This site on the cyanobacterial protein FraH poses a problem of mixed chemistry. Acidic side chains and arginines share a set of strands with an isoleucine, while the neighbouring loops offer small nonpolar patches and exposed backbone. An antibody has to accommodate both signs of charge and replace the hydrogen bonds to water that polar groups lose when covered.

The target sequence, which may be a single domain of FraH: MEMPQGLEIIHIGKPNEQIPPDLDVSGLPDADVVSRIHADIRNEAGIFYIEDVGSSNGTYINYNALSPGNRHRLRPGDRISLGKGDLVTFIFQLS

The starting antibody Fv: VH: EVKLLESGPGLVAPSESLSITCTISGFPVSKLAVSWIRQPPGKGLEWLGVIWVDGDTEFNSLFKSRLSITRDNSKSQVFLEMDSLQTDDTAMYYCAKLYYAGALDYWGQGTSVTVSS VL: EIVMTQSPKFMSTSIGDRVNITCKATQNVYYYVTWYQQKPGQSPQALIFLAALRDTGVPARFTGSGSGTDFTLTINNVKSEDLADYFCLQSASSSETFGSGTKLEIK

Co-folded model of the target and the binder:
Amino acid sequence: MEMPQGLEIIHIGKPNEQIPPDLDVSGLPDADVVSRIHADIRNEAGIFYIEDVGSSNGTYINYNALSPGNRHRLRPGDRISLGKGDLVTFIFQLS
Amino acid sequence: EVKLLESGPGLVAPSESLSITCTISGFPVSKLAVSWIRQPPGKGLEWLGVIWVDGDTEFNSLFKSRLSITRDNSKSQVFLEMDSLQTDDTAMYYCAKLYYAGALDYWGQGTSVTVSS
Amino acid sequence: EIVMTQSPKFMSTSIGDRVNITCKATQNVYYYVTWYQQKPGQSPQALIFLAALRDTGVPARFTGSGSGTDFTLTINNVKSEDLADYFCLQSASSSETFGSGTKLEIK
């Protein structure tokens, strides 16, 4: 009997030896505000969450900071900012 | 400094329900996600479940049918309810604060629950 | 459910030794592993976050390594105060899982 496992995690940040990013922002303007290990997007059985994993400057969803230990269920159109000030920002989209 | 303190009944009869309160100080409870963990005497840690700030929950599938976790931000409290206790539910029960990436950084001292006739 | 198989269950060692404790996950948990120390009569305390990042105040002789499915906690130069139970935790899934634990005894 086989049970499917629907878990995928996407690392956001800059190149580093410990947790290489899947979404590498080092080429963007203002990438200096982004930590090497900054945030993760988790796909758990088709439900997407974002969490901050220890960034120096925080992760903001629609201008609201994610607190340590919290996650946000992502919906199409959500703004994801790495660091305050809207300097490195993405819009979450599905297909 | 964040502090968590569990308060429970101590002794529970088989087939009855357990209610444990986690009282939190030193940080706004409205911004905390809290997990519950238990440890039977002389044994390892068993993760029971979590409640996030929005009230969403997740439970260990082995206990899911018997567990409820709720919060009351005005009282700085999180509650664990467990139904239909048996003697093998005897354990130390802990609440713990979630930290980055689902780690548990602050733990309560635990409250001992014995299930006995 | 993600199972964390921890070994050894029990280890007896001498002061100054090097100790390795391992956890193996049944599926990829990326770097989402935390190591805990539980001294007798106490609540668990975090040692290592994200497989390898030492918590503030944790002695440098504690190191974590690994990713994916295989993880190791290494204790170098074991001291008498290291007498404890040790646990790994995976948090890649929202339903988290502890390893079965390792009891470290000091000769």

Every structure and binding outcome here comes from prediction, and none has been measured. Numbering runs sequentially along each chain. Antibody residues carry a VH or VL label, and unlabelled residues belong to the target.

At the start, VH mainly covers the target's Pro68 to Arg71 loop and Asp52 to Gly54. VL meets Ile9, His11 and Ile19, along with the charged group of Asp40, Arg42, Glu44 and Glu51. Each step mutates the baseline, meaning the best design so far.

## Step 1: VH A101V/VL Y30F

Problem: Will FraH be bound less tightly after VH A101V/VL Y30F?

Solution: Yes, far less tightly, by prediction. VL Tyr30 rests against Ile9 and His11 and hydrogen-bonds to the Ile9 backbone, while VH Ala101 grazes Glu51, Asp52 and Val53. The variant cannot be placed reliably on the target. The missing hydroxyl or the bulkier valine could be responsible.

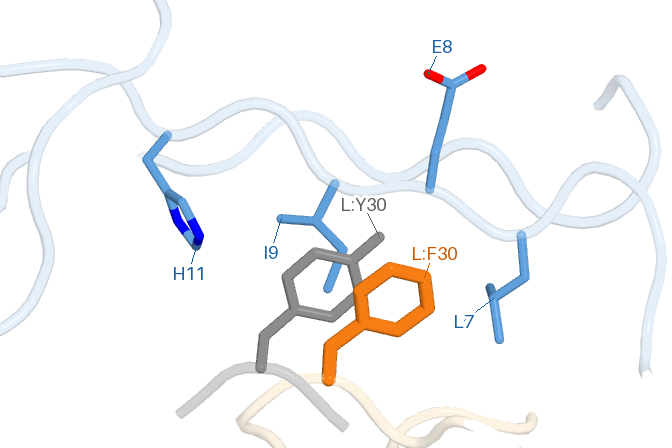
VL Y30F near target Ile9 and His11, with the old side chain gray, the new one orange and target residues blue. Each close-up shows one of several predicted models, with close polar atoms joined by dashes; only those that persist from model to model count as bonds in the text.

## Step 2: VL Y32N/S91E

Problem: Is the VL Y32N/S91E variant a poorer binder than the baseline?

Solution: Yes, it is predicted to be far poorer, with no dependable binding geometry. VL Tyr32 contacts Ile9 and hydrogen-bonds to Asp40 and Glu51, and the VL Ser91 backbone bonds to Arg42. Asparagine may be too short to reach those acids, and glutamate may repel them.

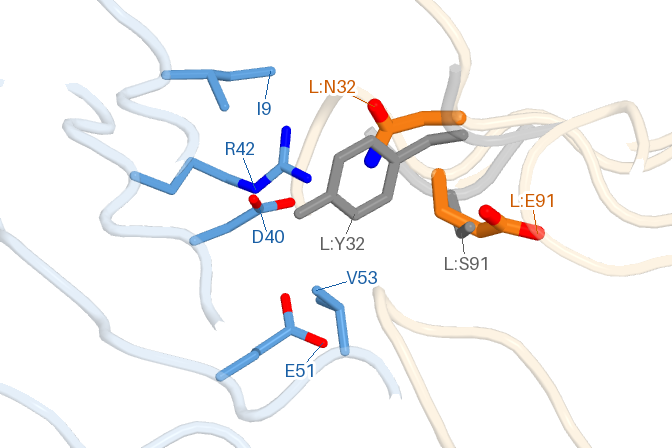
VL Y32N/S91E with target Ile9, Asp40, Arg42 and Glu51.

## Step 3: VH D56E/Y99S

Problem: How will VH D56E/Y99S affect complex formation?

Solution: Complex formation is predicted to be disfavoured. VH Glu56 keeps the aspartate's salt bridge to Arg71, and VH Ser99 skims Pro68 and Gly69 as the tyrosine does. These contacts do not explain the decline.

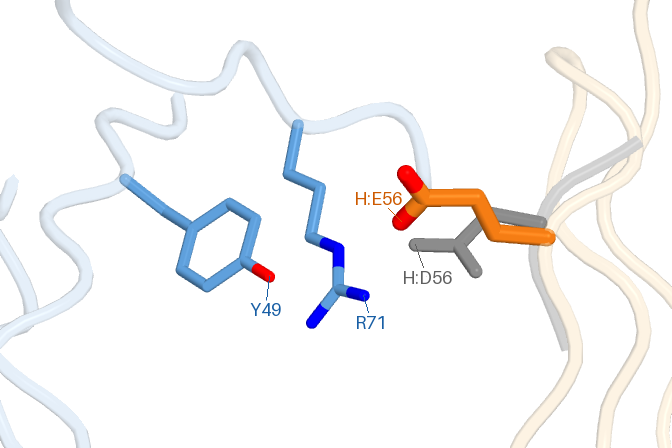
VH D56E beside target Tyr49 and Arg71.

## Step 4: VH V53T

Problem: Will FraH be bound less tightly after VH V53T?

Solution: No, about equally tightly in the prediction, so the baseline stays. Threonine keeps valine's packing against Asn70 and adds a hydrogen bond to it, while VL Leu50 gains contact with Ile19. The new bond may only repay the cost of taking a hydroxyl out of water.

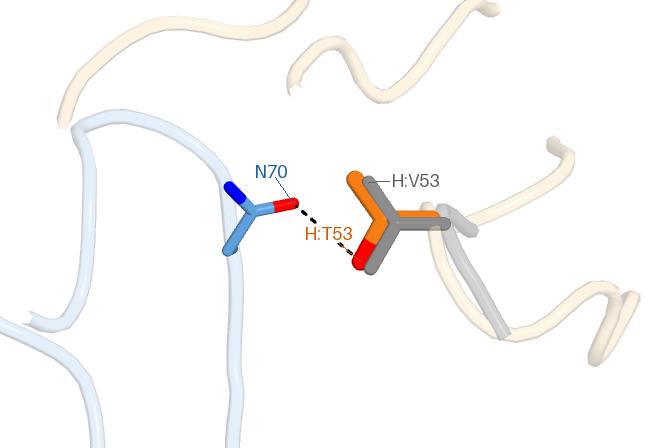
VH V53T beside target Asn70.

## Step 5: VH A33G/VL Y30K

Problem: Is the VH A33G/VL Y30K variant a poorer binder than the baseline?

Solution: Yes, its computed binding is much poorer, and no trustworthy complex emerges. Lysine removes the ring that VL Tyr30 lays against Ile9 and His11. VH Ala33 only brushes Gly69 and Asn70, but glycine could loosen its loop, so either mutation may contribute.

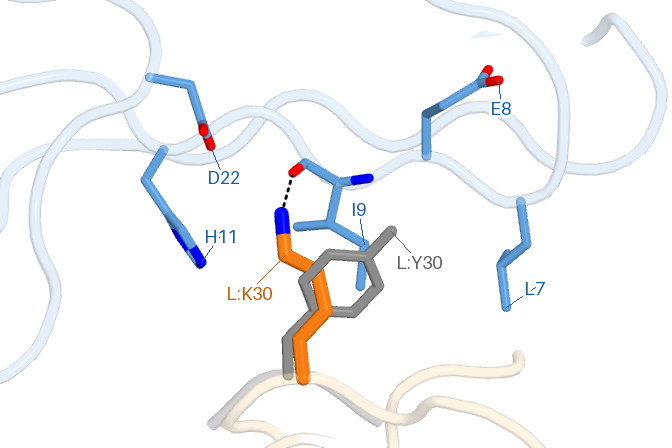
VL Y30K with target Glu8, Ile9, His11 and Asp22.

## Step 6: VL S94G

Problem: What will VL S94G do to complex formation?

Solution: It is predicted to disfavour the complex. Glycine retains the backbone hydrogen bond to Glu44 but loses serine's side-chain bonds to Glu44 and Arg71. The salt bridge from VH Asp56 to Arg71 also disappears, suggesting that VL Ser94 helps position this arginine for VH.

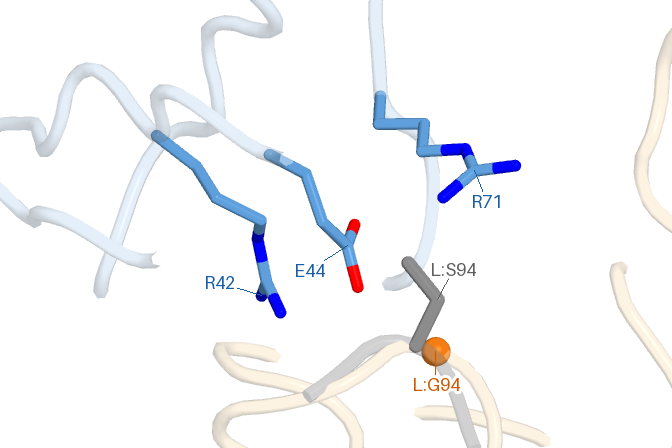
VL S94G with target Arg42, Glu44 and Arg71.

## Step 7: VH V53A/VL L53F

Problem: Will FraH be bound less tightly after VH V53A/VL L53F?

Solution: No, it is predicted to be bound more tightly, and both mutations enter the baseline. VL Leu53 hardly reaches Gln18, whereas phenylalanine settles against both Gln18 and Ile37. VH Ala53 trades valine's packing on Asn70 for a backbone hydrogen bond to it. The broader ring and a closer backbone approach could each help, though their effects are not separated.

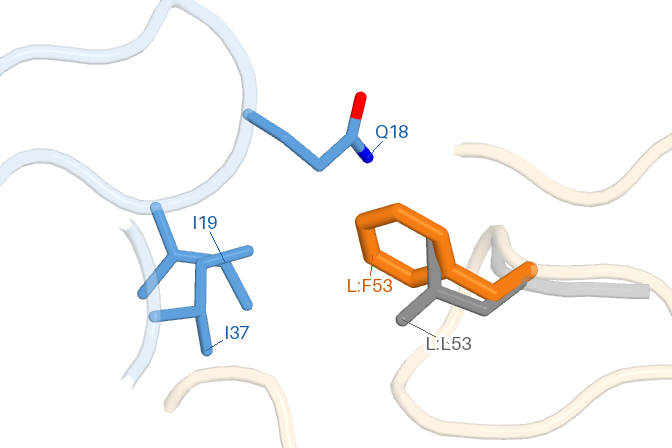
VL L53F with target Gln18, Ile19 and Ile37.

## Step 8: VL Y31L

Problem: Is the VL Y31L variant a poorer binder than the baseline?

Solution: Yes, a far poorer one, as modelled. In this baseline, VL Tyr31 lies against His11 and Ile19 and hydrogen-bonds to Asp40. Leucine touches Gln18 and Ile19 but gives up His11 and Asp40. Nonpolar bulk alone seems a poor substitute for a long ring with a polar tip.

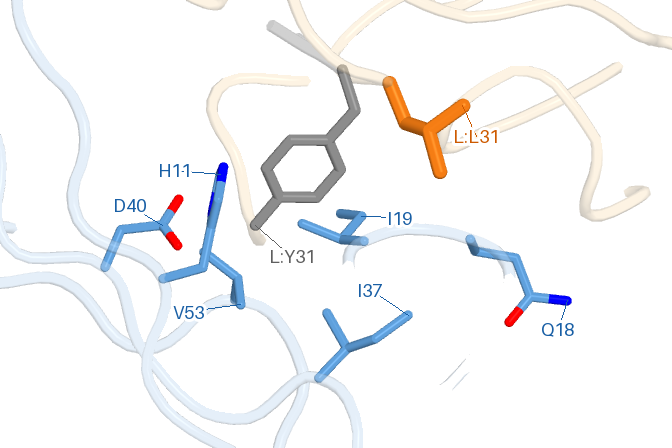
VL Y31L with target His11, Gln18, Ile19 and Asp40.

## Step 9: VH A33L/VL Y30F

Problem: How will complex formation respond to VH A33L/VL Y30F?

Solution: It is predicted to be strongly disfavoured, leaving the antibody's placement uncertain. Phenylalanine could preserve the packing of VL Tyr30 against Glu8, Ile9 and His11, but not its bond to the Ile9 backbone. Leucine may crowd Gly69 and Asn70, which VH Ala33 just reaches. As in step 1, a second mutation obscures the hydroxyl's role.

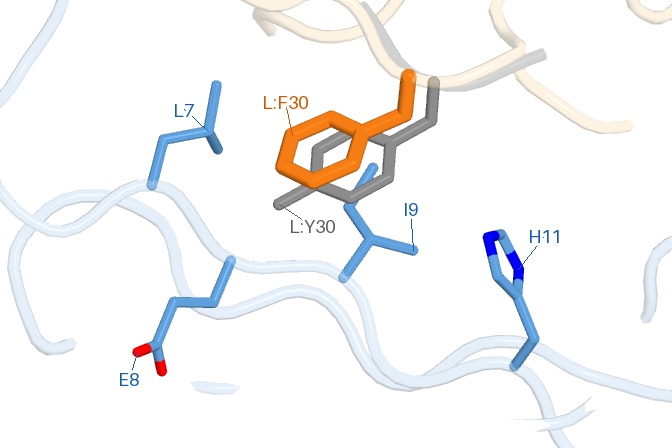
VL Y30F with target Leu7, Glu8, Ile9 and His11.

## Step 10: VL Y31R/F53L

Problem: Will FraH be bound less tightly after VL Y31R/F53L?

Solution: Yes, weaker binding is expected. VL Arg31 contacts Gln18 and Ile19 but loses tyrosine's hold on His11 and Asp40. VL Leu53 loses Ile37 and most of its contact with Gln18. VL Leu50 picks up Ile19, apparently too little to make up for the two rings.

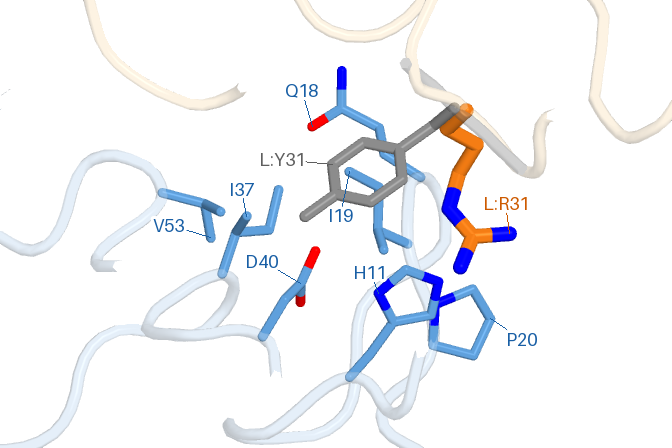
VL Y31R with target His11, Gln18, Ile19 and Asp40.

## Step 11: VH W52S/Y100H

Problem: Is the VH W52S/Y100H variant a poorer binder than the baseline?

Solution: Yes, far poorer by prediction, with no convincing bound arrangement. VH Trp52 leans on Arg71, and VH Tyr100 spreads over Asp52, Val53, Gly54 and Pro68. Both replacements are smaller and more polar, so lost packing at either site is a plausible cause.

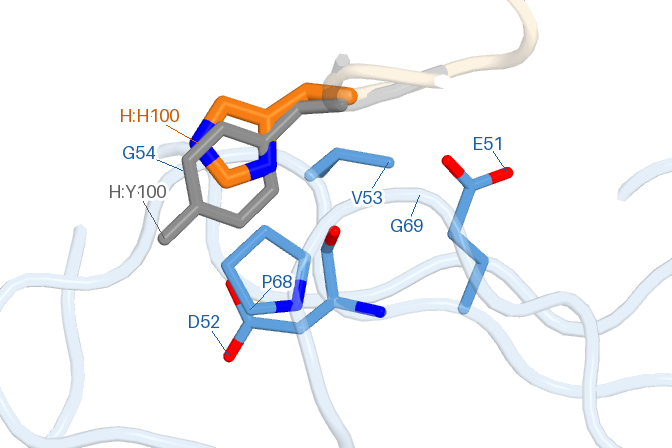
VH Y100H with target Asp52, Val53, Gly54 and Pro68.

## Step 12: VL S94N

Problem: What will VL S94N do to complex formation?

Solution: Complex formation is predicted to be favoured, and the mutation joins the baseline. Serine hydrogen-bonds to Glu44 and Arg71. Asparagine keeps the side-chain and backbone bonds to Glu44, packs against it, and bonds to Arg42 in place of Arg71. Its amide has separate donor and acceptor groups, which probably suits neighbours of opposite charge.

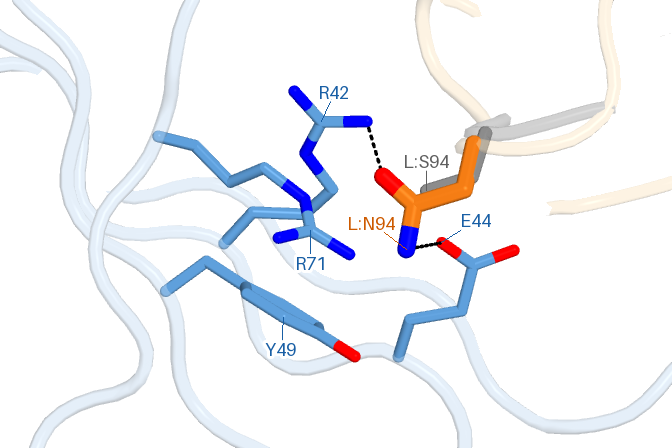
VL S94N with target Arg42, Glu44 and Arg71.

## Step 13: VH L98Q

Problem: Will FraH be bound less tightly after VH L98Q?

Solution: Yes, less tightly in the model. Both side chains sit against Gly69, but contacts shift elsewhere. VL Tyr32 gains Arg42 and the VL Ser91 backbone gains Arg71, while VH Asp56 loses its Arg71 salt bridge, VL Phe53 leaves Ile37, and VL Asn94 releases Arg42. A polar residue here may disturb how the whole antibody sits.

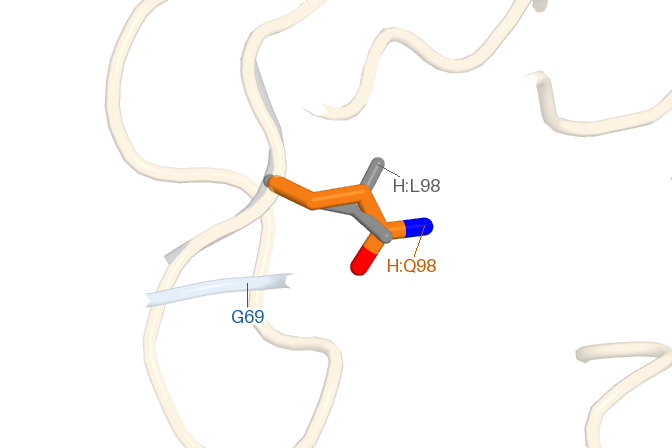
VH L98Q beside target Gly69.

## Step 14: VH W52F/VL Y32R

Problem: Is the VH W52F/VL Y32R variant a poorer binder than the baseline?

Solution: No, it is a better predicted binder and becomes the baseline. VL Arg32 keeps tyrosine's contact with Ile9 and turns its hydrogen bonds to Asp40 and Glu51 into salt bridges, which may outweigh repulsion from nearby Arg42. VH Phe52 rests on Arg71 as tryptophan does. VH Glu58 now packs and forms a salt bridge with Arg71, and VH Ala101 meets Val53. Either mutation, or both, could drive the gain.

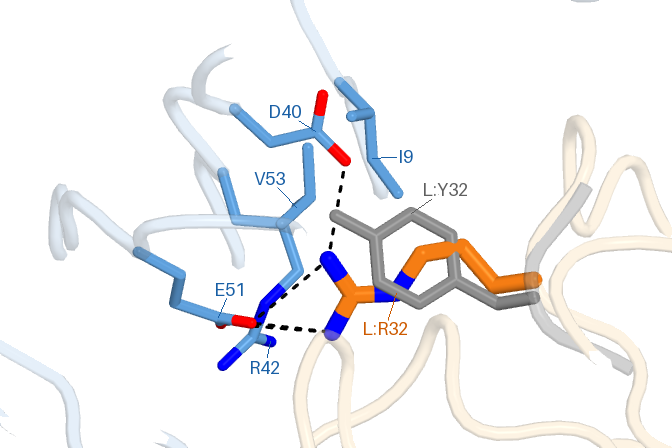
VL Y32R with target Ile9, Asp40, Arg42 and Glu51.

## Step 15: VH Y99N/A103G

Problem: How will VH Y99N/A103G affect complex formation?

Solution: It is predicted to be strongly disfavoured, and the variant finds no reliable fit. VH Tyr99 only grazes Gly69 and VH Ala103 has no consistent target contact, so direct contacts explain little. These residues may instead support the shape of their loop, CDR-H3.

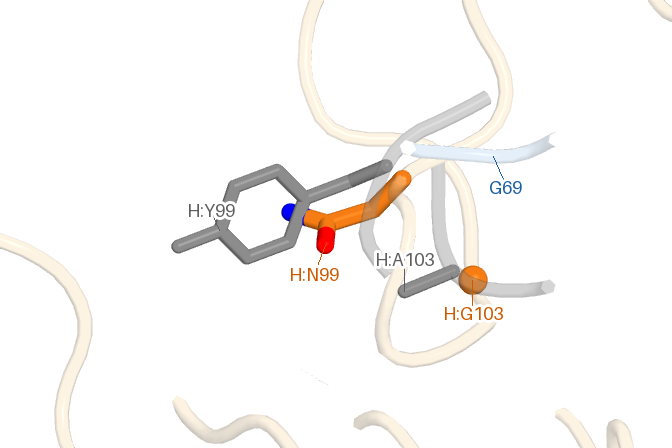
VH Y99N/A103G near target Gly69, with the variant laid onto the baseline's pose.

## Step 16: VL S93I/N94D

Problem: Will FraH be bound less tightly after VL S93I/N94D?

Solution: Yes, computed binding is far weaker. In this baseline, VL Ser93 hydrogen-bonds to Glu44, and VL Asn94 to Arg42, Glu44 and Arg71. Isoleucine merely brushes Glu8, and aspartate makes no lasting contact, perhaps because Glu44 repels it. The VL Ser91 backbone gains a bond to Arg42, but VH Glu58 ends up near the like-charged Glu44.

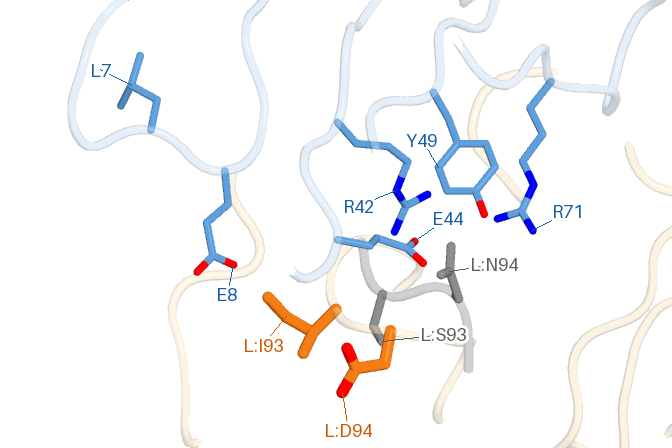
VL S93I/N94D with target Glu8, Arg42, Glu44 and Arg71.

## What FraH wants from a binder

The best design comes from step 14 and is predicted to bind far better than the start, with a confidently modelled interface. It carries VH W52F/V53A and VL Y32R/L53F/S94N.

Its sequence: VH: EVKLLESGPGLVAPSESLSITCTISGFPVSKLAVSWIRQPPGKGLEWLGVIFADGDTEFNSLFKSRLSITRDNSKSQVFLEMDSLQTDDTAMYYCAKLYYAGALDYWGQGTSVTVSS VL: EIVMTQSPKFMSTSIGDRVNITCKATQNVYYRVTWYQQKPGQSPQALIFLAAFRDTGVPARFTGSGSGTDFTLTINNVKSEDLADYFCLQSASNSETFGSGTKLEIK

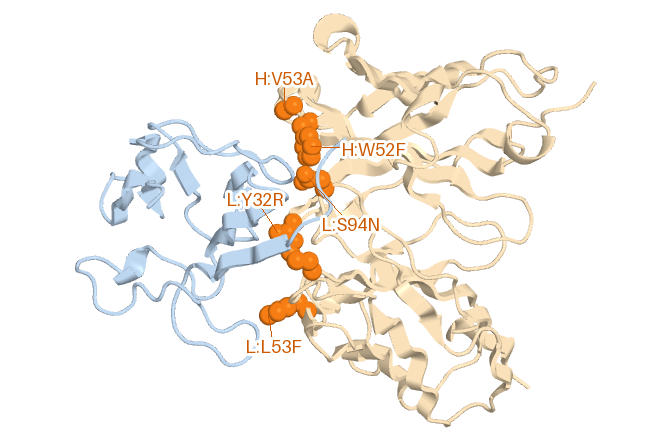
The whole final complex, with the target pale blue, the antibody pale orange and side chains that differ from the start as orange spheres.

Across the charged strands, the predictions favour matched polar partners: arginine at VL 32 for Asp40 and Glu51, and neutral hydrogen-bonding side chains at VL 93 and 94 for Glu44. Of the retained mutations, only VL S94N shows its benefit alone. On the adjoining loop, acidic VH Asp56 and VH Glu58 pair with Arg71, and the former also reaches Arg73.

Around these charges, the favoured design uses rings: VL Tyr30 on Glu8 and Ile9, VL Tyr31 on Gln18 and Ile19, VL Phe53 on Gln18 and Ile37, VH Phe52 on Arg71, and VH Tyr100 over Val53 and its neighbours. The evidence is cleanest for VL Tyr31. Nonpolar VH Leu98 covers Gly69, while small VH Ala53 offers its backbone to Asn70.

The predictions argue against leucine at VL 31, glycine at VL 94 and glutamine at VH 98. Paired mutations also suggest caution about replacing VL Tyr30, adding acids at VL 91 or 94, or altering VH Ala33 and the CDR-H3 residues that scarcely meet the target.